The surface this nanobody covers on its target, a maltose O-acetyltransferase from Bacillota, is made almost entirely of loops. Nonpolar side chains lie there among polar groups and stretches of backbone. All structures and binding effects described here come from computation, and none has been measured.

Target sequence: MGEYYYKVINRIIGKIKQYFWKIVFRKNLKIGNKSVIYPGCHFMIEKNGKIEIGNECFFNRNCSFTSLGKISIGNNCIFGENVKIYDHNHKHVIGSKPFKKQGYEIDKVSIGDNVWVGSDVIILPGVEIGKNVVIAAGAIVTKSVEENKIYISNKKILEGTNGVTI

Starting nanobody: EVQLQASGGGFVQPGGSLRLSCAASGATVSTLSLGWFRQAPGKEREFVSAIISDRGDRHYYADSVKGRFTISRDNSKNTVYLQMNSLRAEDTATYYCAWLDMNGYRGGGVYWGQGTQVTVSS

In silico complex, binder last:
Amino acid sequence: MGEYYYKVINRIIGKIKQYFWKIVFRKNLKIGNKSVIYPGCHFMIEKNGKIEIGNECFFNRNCSFTSLGKISIGNNCIFGENVKIYDHNHKHVIGSKPFKKQGYEIDKVSIGDNVWVGSDVIILPGVEIGKNVVIAAGAIVTKSVEENKIYISNKKILEGTNGVTI
Amino acid sequence: EVQLQASGGGFVQPGGSLRLSCAASGATVSTLSLGWFRQAPGKEREFVSAIISDRGDRHYYADSVKGRFTISRDNSKNTVYLQMNSLRAEDTATYYCAWLDMNGYRGGGVYWGQGTQVTVSS
Repeated sequence: MGEYYYKVINRIIGKIKQYFWKIVFRKNLKIGNKSVIYPGCHFMIEKNGKIEIGNECFFNRNCSFTSLGKISIGNNCIFGENVKIYDHNHKHVIGSKPFKKQGYEIDKVSIGDNVWVGSDVIILPGVEIGKNVVIAAGAIVTKSVEENKIYISNKKILEGTNGVTI
Repeated sequence: EVQLQASGGGFVQPGGSLRLSCAASGATVSTLSLGWFRQAPGKEREFVSAIISDRGDRHYYADSVKGRFTISRDNSKNTVYLQMNSLRAEDTATYYCAWLDMNGYRGGGVYWGQGTQVTVSS
């Protein structure tokens, strides 16, 4: 009985958190119908940033999206746990002002419809992901991905694993 | 642990058909995302097709095989198939079945099974 009430309370807290974000960020945050965001996700939108999420998306626990420009996500997307999306980087020109005072480079991120992003994926600024793309877990996505493709982490892909038993 | 065994390769004339099988052990194939890759002599290994386990199956094909190859899953036999029709000489390669770790169970990436040879020649 206690576990049932704990689960119900966490579900309620999750819905309240999503509602709170919509109030705080208003026009800068759009979450489409039937999209589900699990506990532990963190959305941060700075002054001119926007996060737009389409319909029927699912975000597993602990995803972190921070926007200073624009992060757009289409419909029917699935995100694994701990996915990170950033549309900005600190400027770090050596020999000028201290790094913390140099501001940011901003480059929007867009994700098309019906994309599955595996757990622990990091999507870097400026990346455009086409529709029907699958991103394998653990990938660091540094380049845009054409529609209808599978993007696999280059750290483990094709490392000469002939005869590997899984 | 999960083990993958590819079979069904062979010699076939252009225009012919073959069906490759990828049998899994140590896991139920219905929960796995599996892909087919191929490597011709002197070339890099390339993607052929994948079946991605997501609240249903998603099917992916390389442009060079669309319309000719079909990937499918038979849960009763715990096996994924690659039906290869209208075979051409350029389809000659060693074909590998691979597990695609979508959930990070093994830290992500691609885990290869043993290959099976497909030779298309007159």

Residues are numbered sequentially along each chain, not by an antibody scheme. Mutations are always in the binder, and each round is compared with the parent, the best design so far. The starting design has no reliably predicted placement on the target.

## Round 1: positions 28, 54 and 103

T28→P in CDR1, D54→E in CDR2 and N103→G in CDR3 replace residues whose contacts are unknown. The combination is computed to be unfavorable. The variant also lacks a reliable placement, so contacts cannot explain the result.

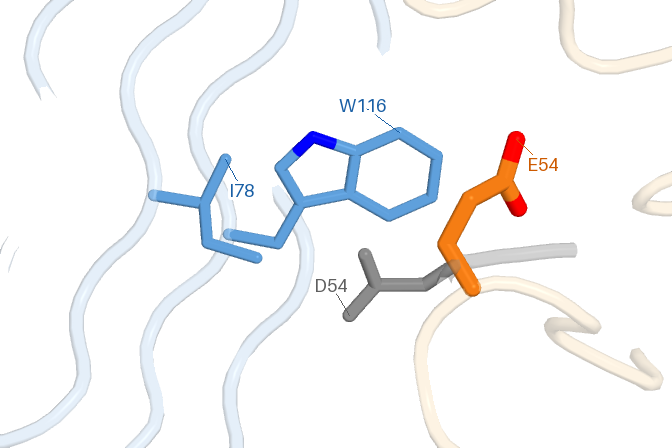
D54→E with target I78 and W116; close-ups show the old side chain in gray, the new one in orange and target residues in blue. Dashes in these pictures mark polar contacts in a single prediction; some don't hold up in repeat predictions, and the text doesn't count them.

## Round 2: positions 53, 106 and 109

S53→N in CDR2 joins R106→P and G109→Y in CDR3, again with no known contacts. These mutations are predicted to destabilize the complex. No dependable pose emerges to suggest why, and the starting design remains the parent.

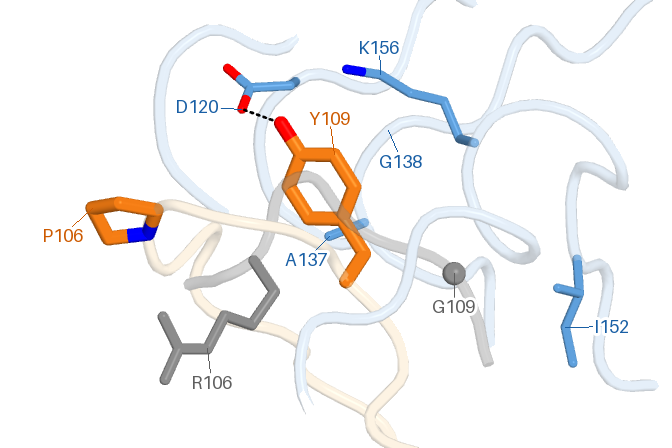
G109→Y and R106→P with target D120, A137, G138, I152 and K156.

## Round 3: positions 54 and 103

D54→M and N103→A put nonpolar side chains in place of polar ones that have no assignable partners. The pair is computed to be favorable, and both are carried forward. M54 rests against target W116, while A103 grazes target A137. A flexible methionine plausibly suits an aromatic ring better than a charged aspartate does, though the two mutations share the credit.

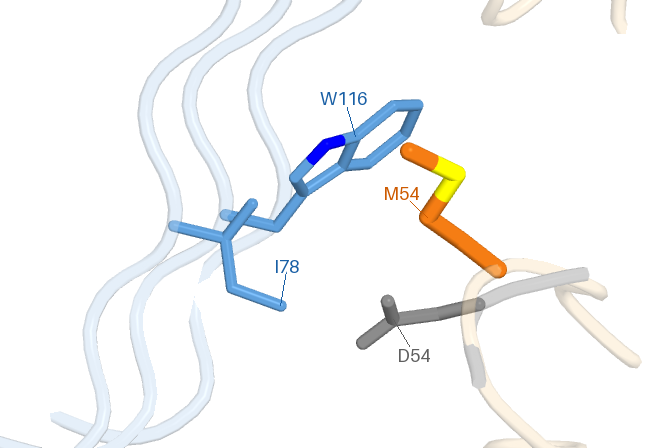
D54→M with target I78 and W116.

## Round 4: positions 33 and 106

S33→Q in CDR1 and R106→G in CDR3 alter residues with no persistent hold on the target. Together they are predicted to stabilize the complex greatly, and this variant becomes the parent.

Q33 reaches target W116, G106 stays out of contact, and the binder shifts. Binder I52 now meets target V134, M54 meets target N114, and R55 hydrogen-bonds to the backbone of target E56. Binder R58 loses a hydrogen bond to target N114, and M102 loses its backbone bond to target A137 and its packing on target I150. Glutamine's reach, the removal of a bulky arginine, or both may allow a better overall fit.

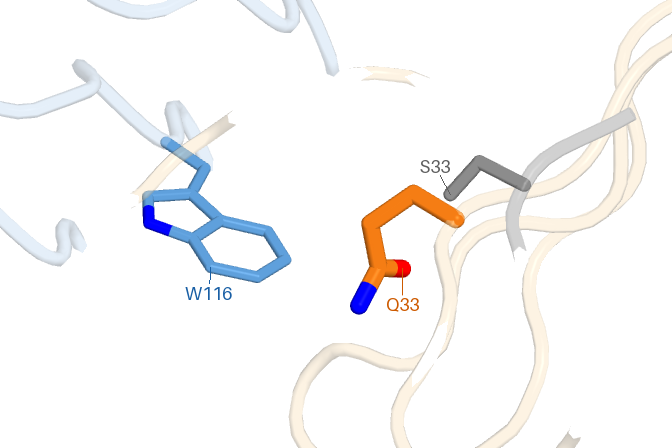
S33→Q with target W116.

## Round 5: positions 53 and 108

S53→T and G108→R replace residues that only brush target W116 and S153, respectively. The computed effect is essentially neutral, so the parent stays. T53 remains a marginal contact and R108 finds no lasting partner, which fits the lack of change, although binder M54 adds packing against target C77.

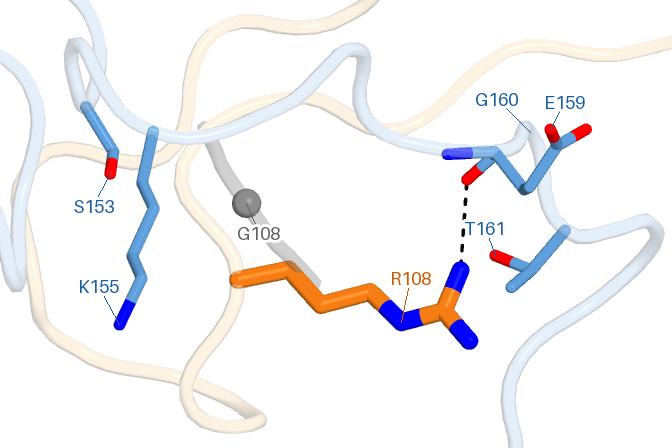
G108→R with target S153, K155, E159, G160 and T161.

## Round 6: positions 53, 100 and 108

S53→N and G108→R revisit those lightly touching positions, alongside L100→I in CDR3, where leucine packs against target A136 and I150. This set is computed to be favorable, and all three enter the parent.

N53 skims target W116, R108 skims target S153, and I100 touches A136 and I150 less than leucine does, so contacts do not explain the gain. Since R108 also appears in the neutral round 5, N53 or I100 seems the likelier source.

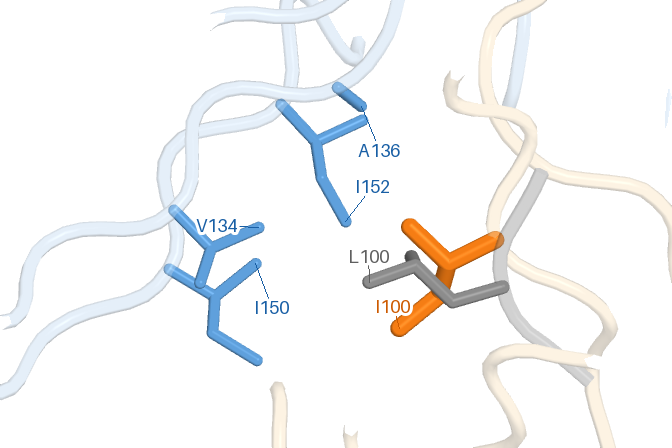
L100→I with target V134, A136, I150 and I152.

## Round 7: positions 55 and 100

R55→H replaces a CDR2 arginine that hydrogen-bonds to the backbone of target E56 and N76 and lies against target I78. I100→T replaces a light contact with target A136 and I150. The prediction is a strongly destabilized complex, with no reliable placement. Histidine may be too short for arginine's bonds, and threonine brings a hydroxyl to a nonpolar spot.

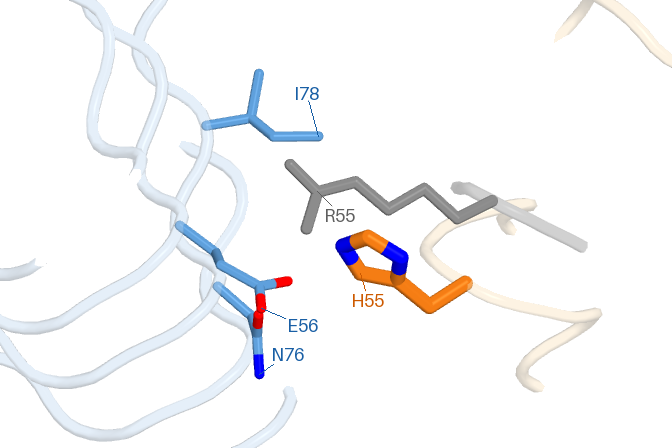
R55→H with target E56, N76 and I78.

## Round 8: positions 55 and 100

R55→G removes the side chain that holds target E56, N76 and I78, while I100→F enlarges the one near target A136 and I150. The result is computed to be unfavorable. F100 packs against target I150 and I152, and binder R58 against target N114, but G55 holds nothing. The added packing apparently fails to repay the lost arginine.

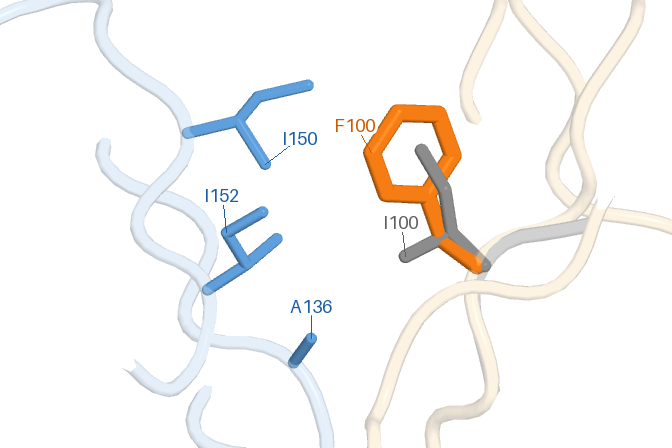
I100→F with target A136, I150 and I152.

## Round 9: positions 55, 104 and 110

R55→N shortens the same backbone-binding arginine. In CDR3, G104→S alters a residue grazing target S119, D120 and A137, and V110→W one resting on target I152. The trio is predicted to destabilize the complex.

In a shifted pose, S104 hydrogen-bonds to target D120, W110 spans target I152 and I157, and binder Y60 meets target K149. N55 falls out of contact, a loss that may outweigh these additions.

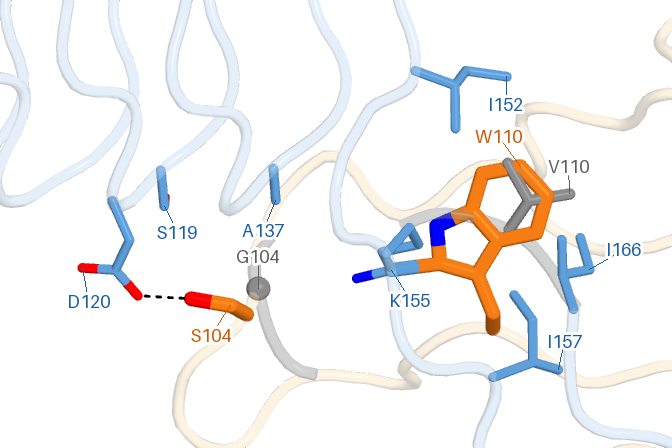
V110→W and G104→S with target S119, D120, A137, I152, K155, I157 and I166.

## Round 10: positions 33, 54 and 110

Q33→M and M54→L change two residues that lean on target W116, with M54 also covering target I78 and N114. V110→Y enlarges the contact with target I152. The combination is computed to be highly unfavorable.

The binder moves, M33 disengages, and L54 retains only W116. Y110 adds target I157, while binder Y60 and Y111 gain target K149 and V164. Thinner packing around W116 is a plausible cause, since branched leucine cannot extend as methionine does.

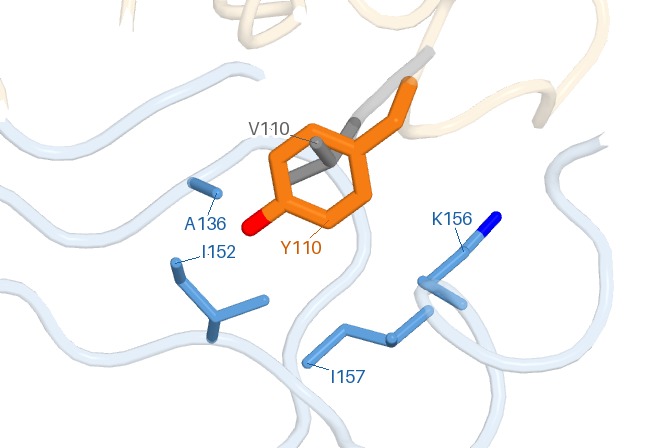
V110→Y with target A136, I152, K156 and I157.

## Round 11: positions 52 and 108

I52→W enlarges a CDR2 residue nestled against target W116, V134 and I150, and R108→H replaces one at the fringe of target S153. A large destabilization is predicted. Yet W52 keeps the same partners, and H108 hydrogen-bonds to target D120 and packs against it, A137 and G138. The contacts leave the loss unexplained, though tryptophan may crowd a space that suits isoleucine.

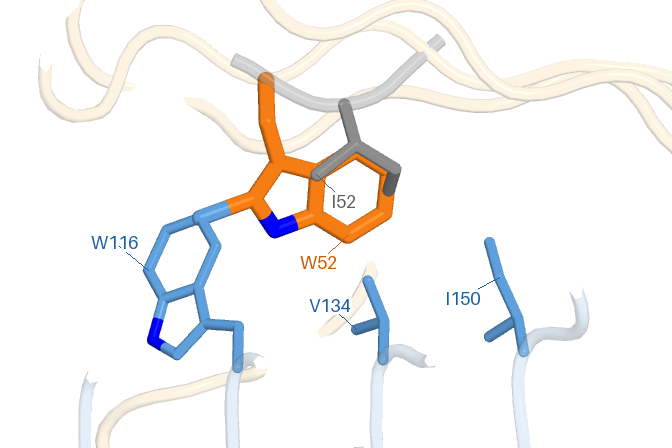
I52→W with target W116, V134 and I150.

## Round 12: positions 55, 104 and 110

R55→T, G104→T and V110→G change the residues that respectively hold target E56, N76 and I78, skim target S119, D120 and A137, and pack on target I152. This is computed to be very unfavorable. The pose shifts, T55 and G110 lose contact, and T104 only brushes target W116. Binder Y60 gains target K149, but giving up two separate footholds probably costs far more.

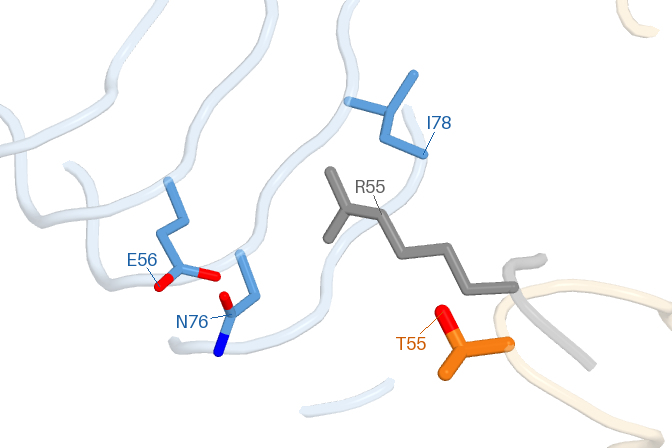
R55→T with target E56, N76 and I78.

## Round 13: positions 100 and 110

I100→S and V110→K introduce polar side chains where the parent lightly meets target A136 and I150 and rests on target I152. They are predicted to destabilize the complex severely, and no trustworthy pose remains. A hydroxyl and a charge are likely poor partners for this nonpolar patch.

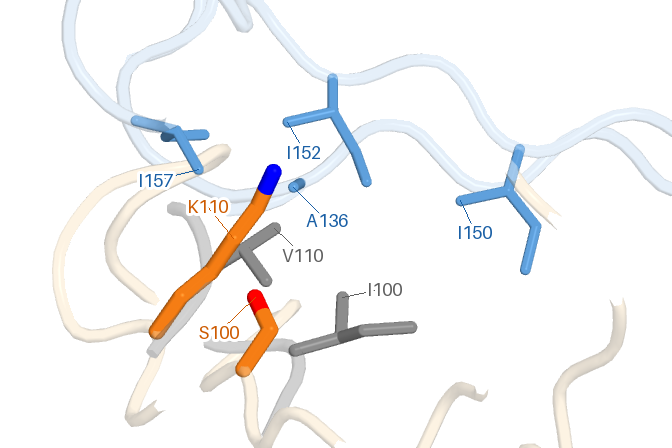
V110→K and I100→S, overlaid on the parent's pose, with target A136, I150, I152 and I157.

## Round 14: positions 55, 100 and 101

R55→K keeps the charge of the residue bonded to target E56 and N76. I100→P alters the light contact with target A136 and I150, and D101→I a residue whose backbone bonds to that of target A137. The outcome is computed to be strongly unfavorable, and the binder cannot be placed reliably. Proline could distort CDR3 beside that backbone bond, but any of the three may contribute.

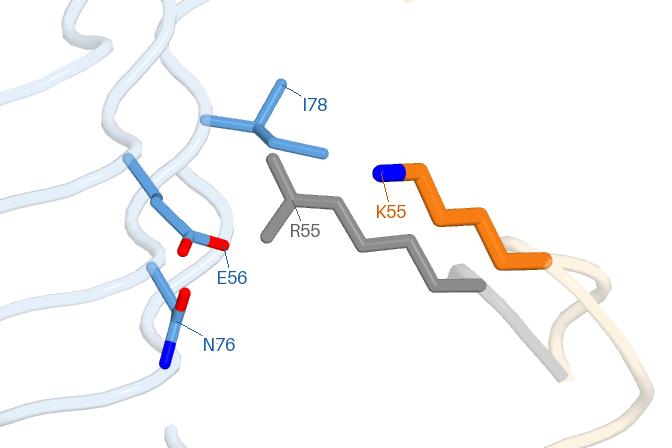
R55→K with target E56, N76 and I78.

## Round 15: positions 58 and 110

R58→L replaces a CDR2 arginine hydrogen-bonded to the backbone of target N114, and V110→M lengthens the residue on target I152. The pair is predicted to destabilize the complex. M110 adds target L158, and binder Y60 and M102 gain target K149 and A136. L58, however, merely grazes N114, and its side chain cannot donate a hydrogen bond, which may account for the loss.

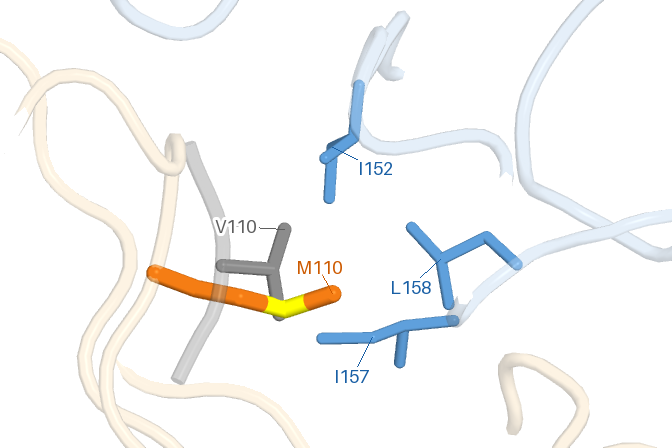
V110→M with target I152, I157 and L158.

## Round 16: positions 53, 58 and 108

N53→V and R108→T change faint contacts with target W116 and S153, while R58→H changes the backbone partner of target N114. The set is computed to be unfavorable. V53, H58 and T108 only skim target W116, N114 and I152, respectively, and binder R55 loses its bond to target N76. Weaker hydrogen bonding from CDR2 is the likely reason.

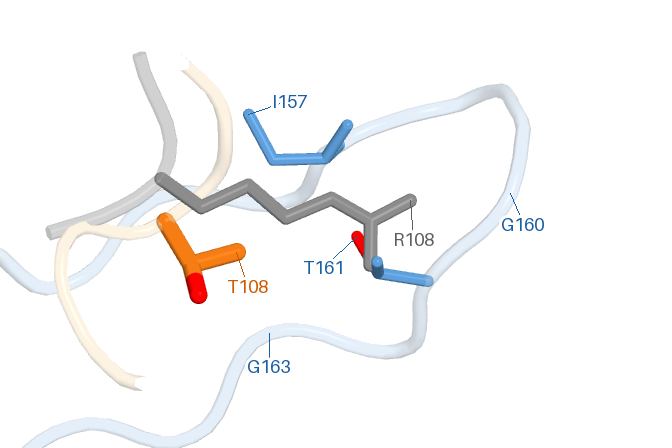
R108→T with target I157, G160, T161 and G163.

## Round 17: positions 55 and 101

R55→K again replaces the arginine on target E56, N76 and I78, now with D101→G at the backbone link to target A137. These are predicted to destabilize the complex greatly.

G101 preserves that link, but the pose shifts, K55 has no stable partner, and binder M54 leaves target N114. Charge alone seems insufficient at position 55, as lysine lacks arginine's broad array of hydrogen-bond donors. Glycine may also loosen CDR3.

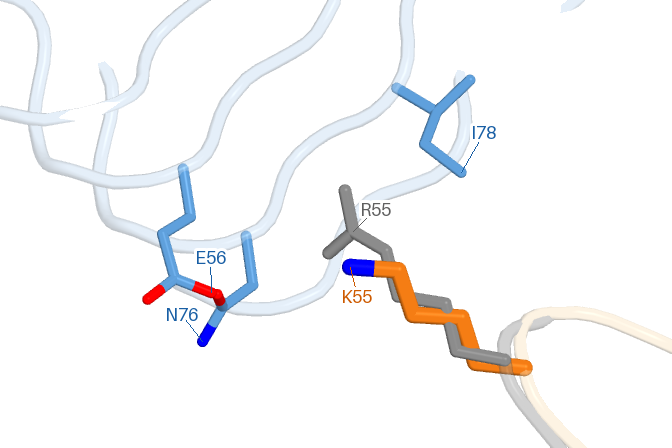
R55→K with target E56, N76 and I78.

## Round 18: positions 58 and 100

R58→I replaces the hydrogen-bond donor to target N114, and I100→V trims the residue beside target A136 and I150. The change is computed to be unfavorable. V100 packs against A136, while I58 makes only glancing contact with N114. As with leucine and histidine at position 58, the missing backbone bond is a plausible cause.

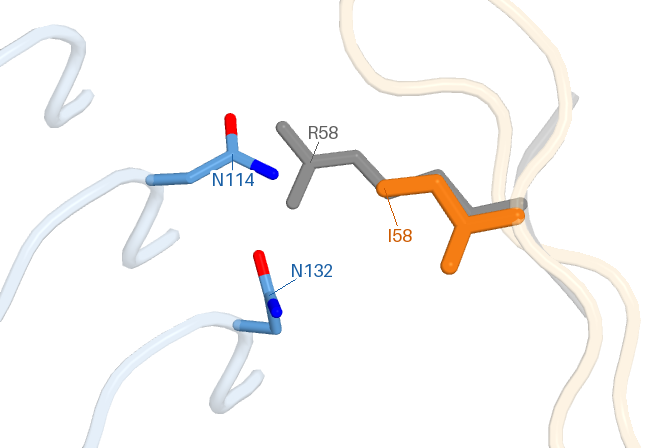
R58→I with target N114 and N132.

## What this target wants from a binder

The best design overall comes from round 6 and carries S33→Q, S53→N, D54→M, L100→I, N103→A, R106→G and G108→R. Its predicted binding is far better than the start's, with moderate confidence in the modelled interface.

Final nanobody: EVQLQASGGGFVQPGGSLRLSCAASGATVSTLQLGWFRQAPGKEREFVSAIINMRGDRHYYADSVKGRFTISRDNSKNTVYLQMNSLRAEDTATYYCAWIDMAGYGGRGVYWGQGTQVTVSS

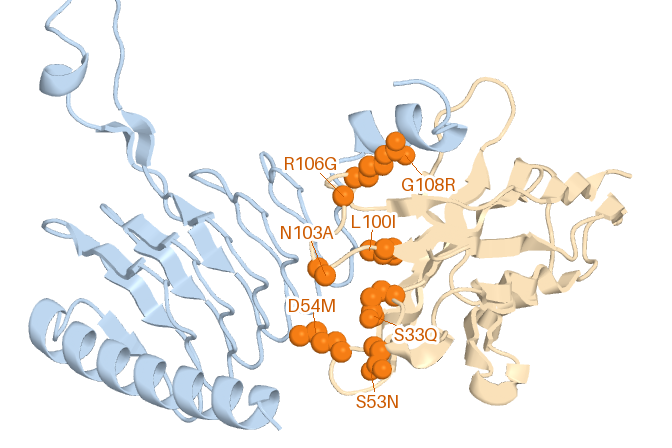
The whole final complex, with the target in pale blue, the binder in pale orange and side chains that differ from the start as orange spheres.

The predictions favor close packing around target W116, supplied by binder Q33, I52, M54 and M102. Position 54 appears to suit a long, flexible nonpolar chain, and position 52 a compact one. The target's V134, I150 and I152 extend this nonpolar surface, met by I52, V110 and framework residues F37, F47 and Y60. Moderately sized hydrophobic side chains are preferred at positions 100 and 110.

Hydrogen bonds to the target's backbone accompany this packing. Binder R55 reaches target E56 and N76, R58 reaches N114, and Y60 reaches N132. The CDR3 backbone bonds to target A137 through D101 and to target S119 through M102 and A103. Binder D63 adds a salt bridge to target K149.

The predictions argue against replacing either CDR2 arginine, even with lysine at 55, against polar residues at 100 and 110, and against trading established contacts for new ones at the edge. Because every round combines mutations, these preferences are inferences from patterns, best supported where losses recur, as at binder positions 55 and 58.